# Design review: a minibinder against a bacterial thioesterase-like protein

The target was a bacterial fluoroacetyl-CoA-specific thioesterase-like domain-containing protein, possibly a single domain of it. Its site comprised an exposed stretch of β-strand, an adjacent helix and nearby loops.

Target sequence: MSTNDLKPGLKAEIVTTVDDRLVVKHMGGDGVLSTPNMIGLMERAGIEAVQSHLPEGHTTVGFEVHVKHFGATPKGKKVTVRAELLEVDGRKLRFKVEAHDEDKKVGEGTHRRAIIAIQRKE

Starting minibinder, 82 residues: EFDVRRFARAVIREVVKDRIRRFLRSGEDRDEFPFEYRGRTVDVHLIREEYGYVIALVLVWDEDSDEEEYVIYFLIPDEDDI

In silico complex, binder last:
């Protein structure tokens, strides 16, 4: 029963303000949302979309991203990142991912995660 | 037509493998290194994730569309090992 309701259509959304932790600071100015951090938010959205539908003691690990980042989001603006589960293939999951700031779409693509058992080593 | 996934796999296998090996031994959480490969600007980020997996994020600039395309691969362990 543990994955019976793990099916296409599961989704989640993360809204956050672009702050100093999320920007590229080597370019001068106050900075813009970095591509790696946008992808990190997309991964978090994928995790949130499915985590409650996994067996106890399980999580997911990301193993592929194929996205474009085509809009800059200045520090201080909000970014909204969405993930929707498109496909379940055994323990492998494929998501649609999107990012928007307050004004425009800034990124989109696909993301793949695999279900793993959490191992505790002592 | 440009196949970014195939390109990124080639980058991982042919160019950055030794850098990844050093990163795995280092205990560092992040590394970043830009370079040119097959006529394209590439920036690779190595990121140590929760549970000890390492992601290689390959950023490729698309000069024709002025966009970046991104591919993440787990290099250790491979997705087939998970």
């Amino acid at each position: 029963m543990s994955t019976n309701d793990l099916k296409p259509g599961l989704k989640a959304e993360i809204v956050t303000t672009v702050d100093d932790r999320l920007v590229v600071k080597h370019m001068g100015g106050d900075g813009v949302l970095s591509t790696p951090n946008m992808i990190g938010l997309m991964e978090r959205a994928g995790i949130e979309a499915v985590q409650s539908h996994l067996p106890e003691g399980h999580t997911t690990v990301g193993f592929e991203v194929h996205v474009k980042h085509f809009g800059a989001t200045p520090k201080g603006k909000k970014v909204t990142v969405r993930a929707e589960l498109l496909e379940v293939d055994g323990r492998k999951l494929r998501f649609k991912v999107e990012a928007h700031d307050e004004d425009k779409k800034v990124g989109e693509g696909t993301h793949r995660r695999a279900i793993i058992a959490i191992q505790r080593k002592e | 037509e440009f196949d970014v996934r195939r390109f990124a796999r080639a980058v991982i296998r042919e160019v950055v493998k030794d850098r990844i090996r050093r990163f795995l031994r280092s205990g560092e959480d992040r590394d970043e290194f830009p370079f040119e490969y097959r006529g394209r600007t590439v920036d690779v980020h190595l990121i140590r994730e929760e549970y000890g997996y390492v992601i290689a994020l390959v950023l490729v600039w698309d000069e024709d569309s002025d966009e970046e395309e991104y591919v993440i691969y787990f290099l250790i362990p491979d997705e087939d090992d998970i």

All structures and outcomes here were model predictions, so experiments might show different effects on binding.

At the start, the binder's fourth strand ran along target residues V61 to H69, while its second and third strands covered target P36 and I39 on the helix. Each candidate was built on the current lead, initially the starting design, and compared with it.

## Y51H/Y73S/F74D

Computed binding went down with Y51H/Y73S/F74D. On the binder's fourth strand, D74 gained backbone hydrogen bonding with target F63 but lost the phenylalanine's contact with target V61. Binder H51 kept the tyrosine's partners, S73 only grazed the target, and R5 lost its salt bridge to target E64. A carboxylate may have suited this nonpolar patch poorly.

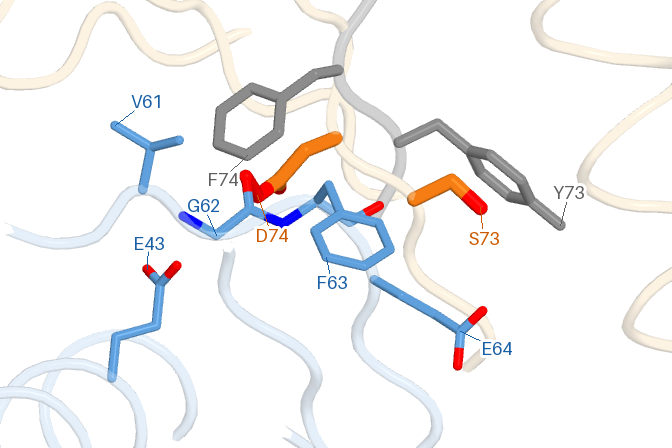
F74D and Y73S near target V61, G62 and F63, with old side chains gray, new ones orange and target residues blue. Each close-up shows one of several predicted models, with close polar atoms joined by dashes; the text goes by what most predictions agree on, which may be fewer bonds.

## E67S/I72T/I82E

E67S/I72T/I82E also lowered computed binding. Binder loop residue E67 had formed a salt bridge with target K68 and rested against target F70, and serine did neither. Binder I72 had packed against target E64 and V65, whereas threonine only brushed V65. The binder's terminal E82 found no lasting partner.

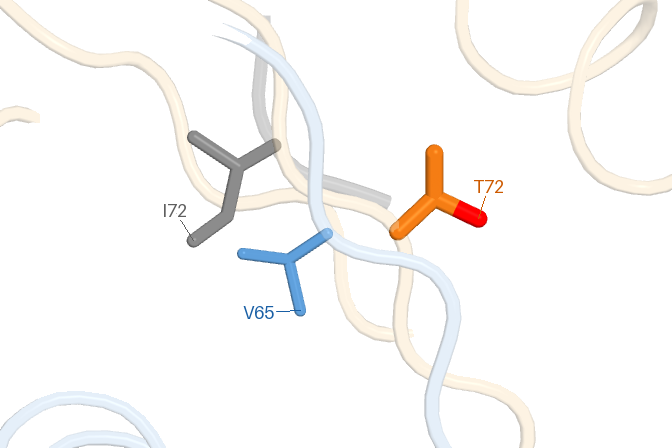
I72T beside target V65, with the old binder laid onto the new pose.

## H45M/I55V/E79A

With H45M/I55V/E79A, computed binding fell. Binder M45 lay against target P36 as histidine had, and position 55 stayed out of the interface. The clearest loss was in the binder's tail, where alanine gave up E79's contact with target F63, probably because it was too short.

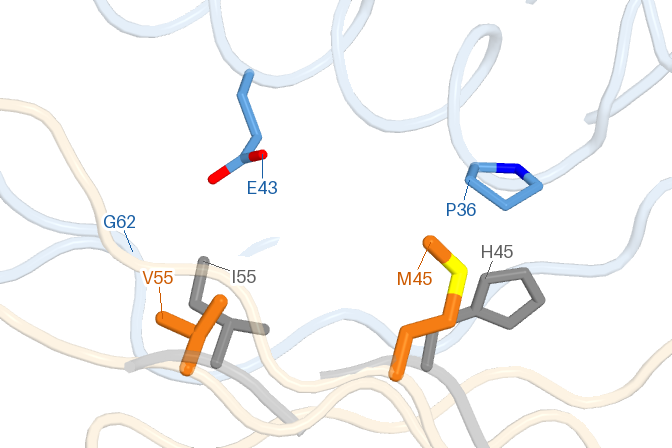
H45M and I55V with target P36, E43 and G62.

## W61P/E67Y/I82L

Computed binding dropped sharply for W61P/E67Y/I82L. This candidate could not be placed reliably on the target, so contacts offered no explanation. Binder W61 had made no lasting target contact, but proline lacks a backbone NH and may have disrupted the third strand. The starting design remained the current lead.

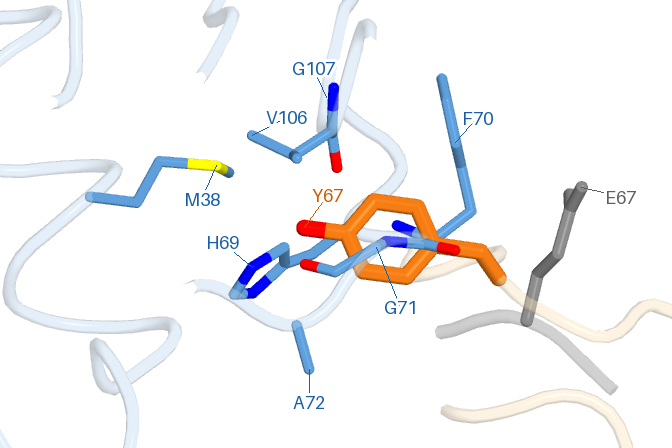
E67Y near target H69, F70 and G71, with the candidate laid onto the earlier design's pose.

## E67G/E69Q/Y73M

E67G/E69Q/Y73M sent computed binding up by a large margin. Binder Y73 had only grazed target F63, but methionine settled against target E43 and G62 through V65, with a backbone hydrogen bond to V65. Binder Q69 paired with the backbone of target H69. G67 gave up the salt bridge to target K68, which binder D62 now supplied.

The fourth strand appeared to have slipped by one residue. Binder V71 took over Y70's place against target T35 and I39, while binder Y70 moved to target K68 and binder I72 to target H66. This new register may have driven the gain, though no replacement was tested alone. All three were carried forward in the current lead.

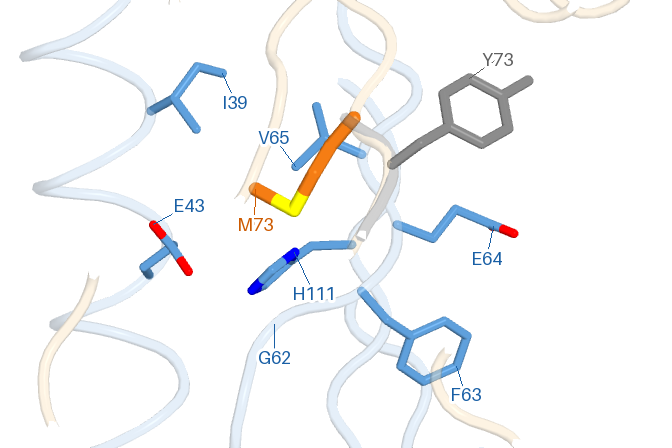
Y73M among target I39, E43, F63 and V65, with the old binder laid onto the new pose.

## Y53I/Q69N/M73W

Computed binding went far down with Y53I/Q69N/M73W. Binder W73 kept the backbone bond to target V65 and reached target H111 but lost target F63, suggesting that the rigid ring fitted differently from flexible methionine. On the binder's third strand, I53 lost the tyrosine's contact with target I116. A new hydrogen bond from binder N69 to target T35 did not compensate.

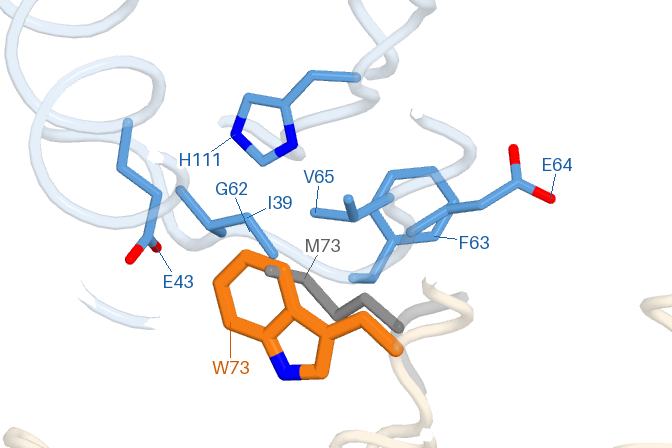
M73W with target E43, F63, V65 and H111.

## H45F/Y70V/M73A

H45F/Y70V/M73A produced a steep fall in computed binding. Binder F45 and V70 still met target P36 and K68, respectively. Binder A73 retained backbone pairing and contact with target V65 but none of methionine's other partners, making lost side-chain packing the likeliest cause.

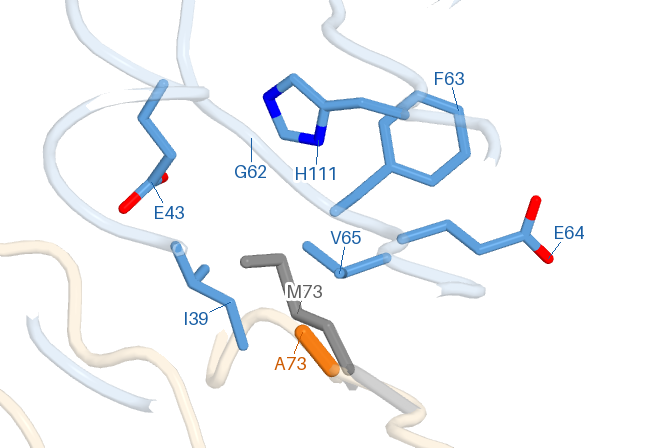
M73A with target E43 and G62 through V65.

## D62G/I72L/L75I

For D62G/I72L/L75I, computed binding was much lower. Glycine removed the salt bridge between binder loop residue D62 and target K68, and binder L72 only skimmed target H66, where isoleucine had packed. Binder I75 still met target V61 and F63, although E79 in the tail lost its salt bridge to target K92. Both charge pairing and side-chain shape may have mattered.

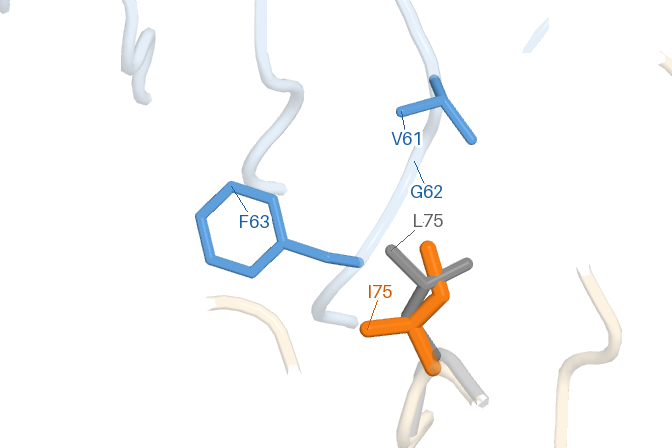
L75I beside target V61, G62 and F63.

## D62T/I72S/L75G

Computed binding also fell heavily with D62T/I72S/L75G. Neutral T62 on the binder no longer engaged target K68. Binder S72 lost target H66, and G75 kept only a faint touch on target F63, where leucine had covered both that residue and V61. Glycine may also have loosened the strand itself.

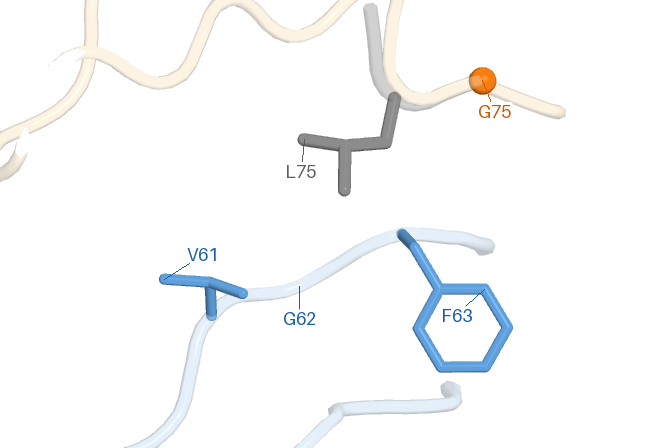
L75G beside target V61, G62 and F63.

## E49K/A56L/M73A

E49K/A56L/M73A brought computed binding far down. On the binder's second strand, E49 had sat near the like-charged target E43, and lysine turned that pairing into a salt bridge. However, binder A73 barely reached target V65, and L56 made no lasting target contact. Losing methionine's packing plausibly outweighed any electrostatic benefit, although the larger L56 could also have strained the fold.

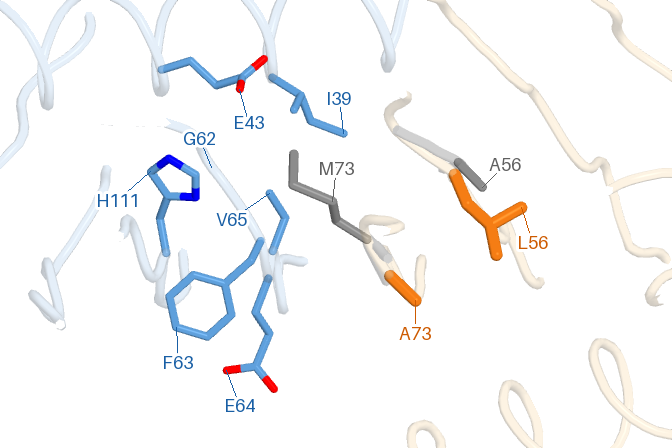
M73A and A56L with target I39, E43, F63 and V65.

## Y70F/I72M/I82M

Computed binding declined with Y70F/I72M/I82M. Binder F70 and M72 preserved the contacts with target K68 and H66. At the binder's C-terminus, I82 had leaned on target I116 and hydrogen-bonded through its backbone to target R91, and methionine kept neither interaction. Binder E79 also lost its bond to R91, pointing to a loosened tail.

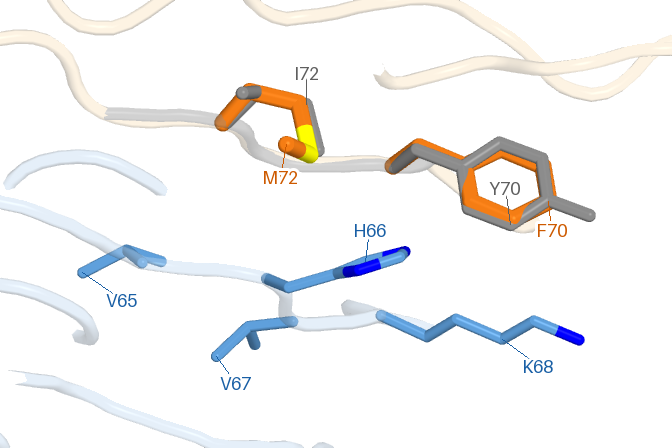
Y70F and I72M along target V65 through K68.

## R5N/H45V/L75Y

A large drop in computed binding followed R5N/H45V/L75Y. On the binder's helix, N5 exchanged arginine's salt bridge with target E64 for a hydrogen bond to target H66. Binder V45 scarcely reached target P36, and Y75 kept target F63 but lost V61. Binder M73 also left target E43, so packing seemed disturbed beyond the replaced positions.

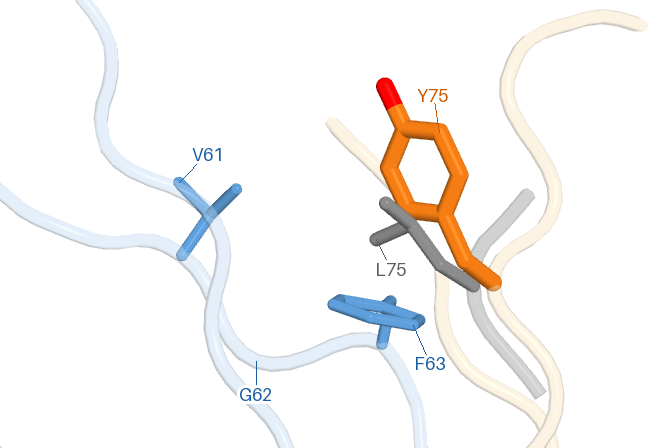
L75Y with target V61, G62 and F63.

## I47M/Y53R/L59N

I47M/Y53R/L59N moved computed binding down. On the binder's third strand, Y53 had covered target V61 and I116, and L59 had rested on target T35. Their polar successors only brushed V61 and T35, consistent with a need for hydrophobic bulk there. Binder M47 added just a light touch on target P36.

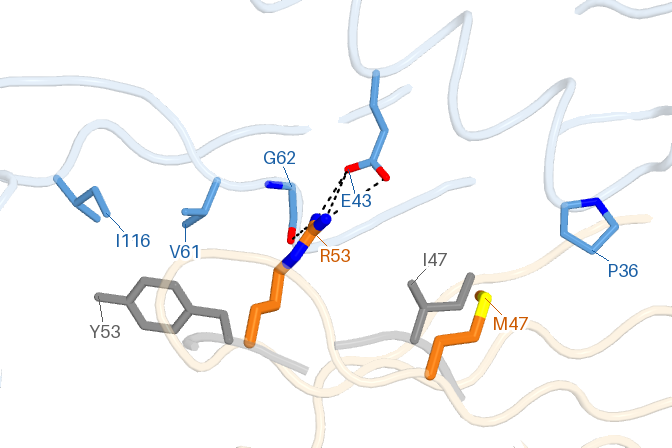
Y53R and I47M with target P36, V61 and I116.

## H45W/V71L/M73V

With H45W/V71L/M73V, computed binding went down sharply. Binder W45 stayed on target P36, and L71 kept its backbone bond while shifting its packing from target V65 to V67. The short, branched V73 lost target E43, G62 and F63, along with the backbone bond to V65. That loss probably contributed, as may the broken salt bridge between binder D62 and target K68.

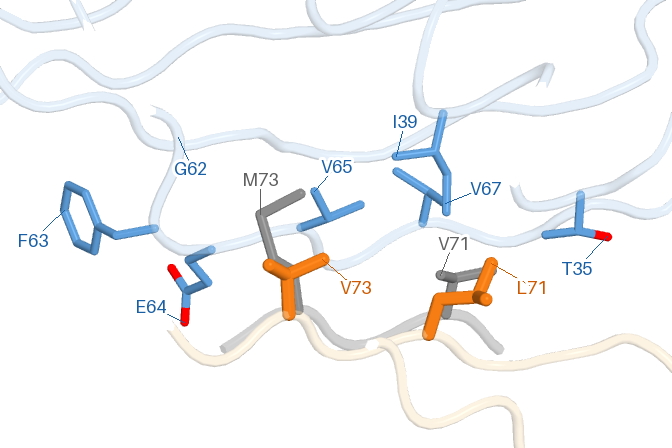
V71L and M73V with target T35, I39, V65 and V67.

## R5K/L59K/D62I

Computed binding was far lower for R5K/L59K/D62I. Binder K5 preserved the salt bridge to target E64 and added contact with target H66, so the other replacements seemed likelier causes. Binder K59 lost leucine's packing on target T35, and the uncharged I62 no longer paired with target K68.

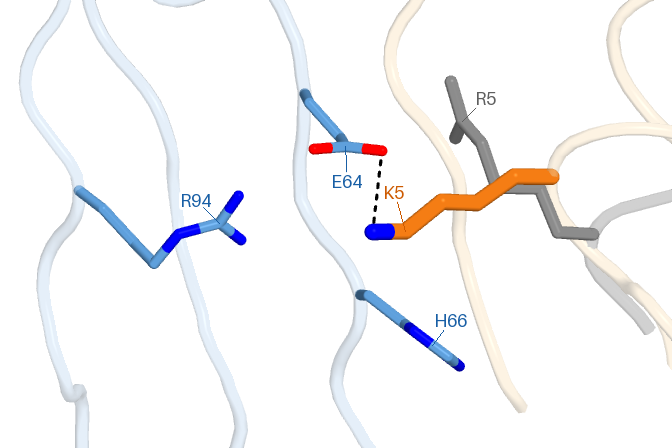
R5K near target E64, H66 and R94.

## T41S/E49R/Y70D

Computed binding went up with T41S/E49R/Y70D. Binder R49 replaced the like-charge approach to target E43 with a salt bridge, this time with M73 in place. Binder D70 formed a salt bridge with target K68, against which tyrosine had simply packed. Binder position 41 remained outside the interface, so better charge matching was the probable explanation, though the individual contributions were not separated. All three replacements were kept.

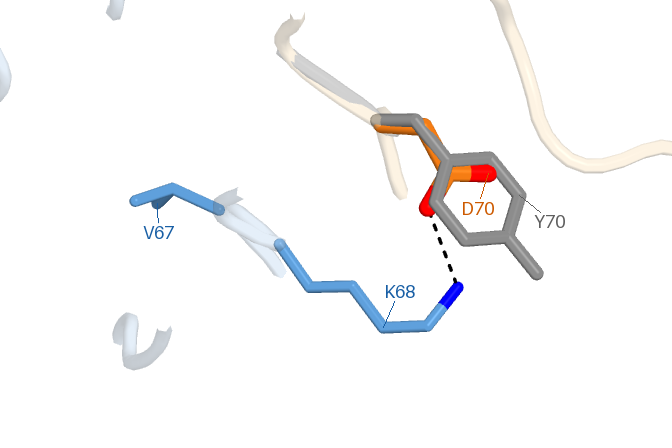
Y70D beside target V67 and K68.

## The final design

The best design overall combined E67G/E69Q/Y73M with T41S/E49R/Y70D. Its computed binding was far above that of the start, and its interface was predicted with confidence.

Final sequence: EFDVRRFARAVIREVVKDRIRRFLRSGEDRDEFPFEYRGRSVDVHLIRREYGYVIALVLVWDEDSDGEQDVIMFLIPDEDDI

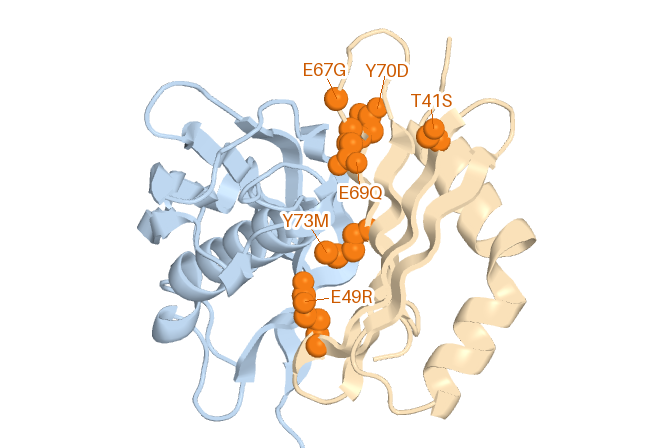
The whole final complex, with the target pale blue, the binder pale orange and side chains that differ from the start as orange spheres.

## What this target wanted from a binder

The predictions favored a binder strand whose positions 69, 71 and 73 paired with the backbone of target H69, V67 and V65. They favored flexible, nonpolar methionine at 73, flanked by valine at 71 against the target helix, isoleucine at 72 on target H66 and leucine at 75 over target V61 and F63. Binder H45, Y51, Y53, L57, L59 and I82 extended the packing.

Around that core, the predictions favored complementary charges: a positive side chain at binder 49 for target E43, acids at binder 62, 68 and 70 near target K68, and an acidic tail near target K92.

The changes to avoid were alanine, valine or tryptophan at binder 73, removal of the acid at 62, replacement of L75 or I82, and polar substitutes at 53, 59 or 72. Each accompanied lower computed binding, but always alongside other replacements, so these preferences remained inferences.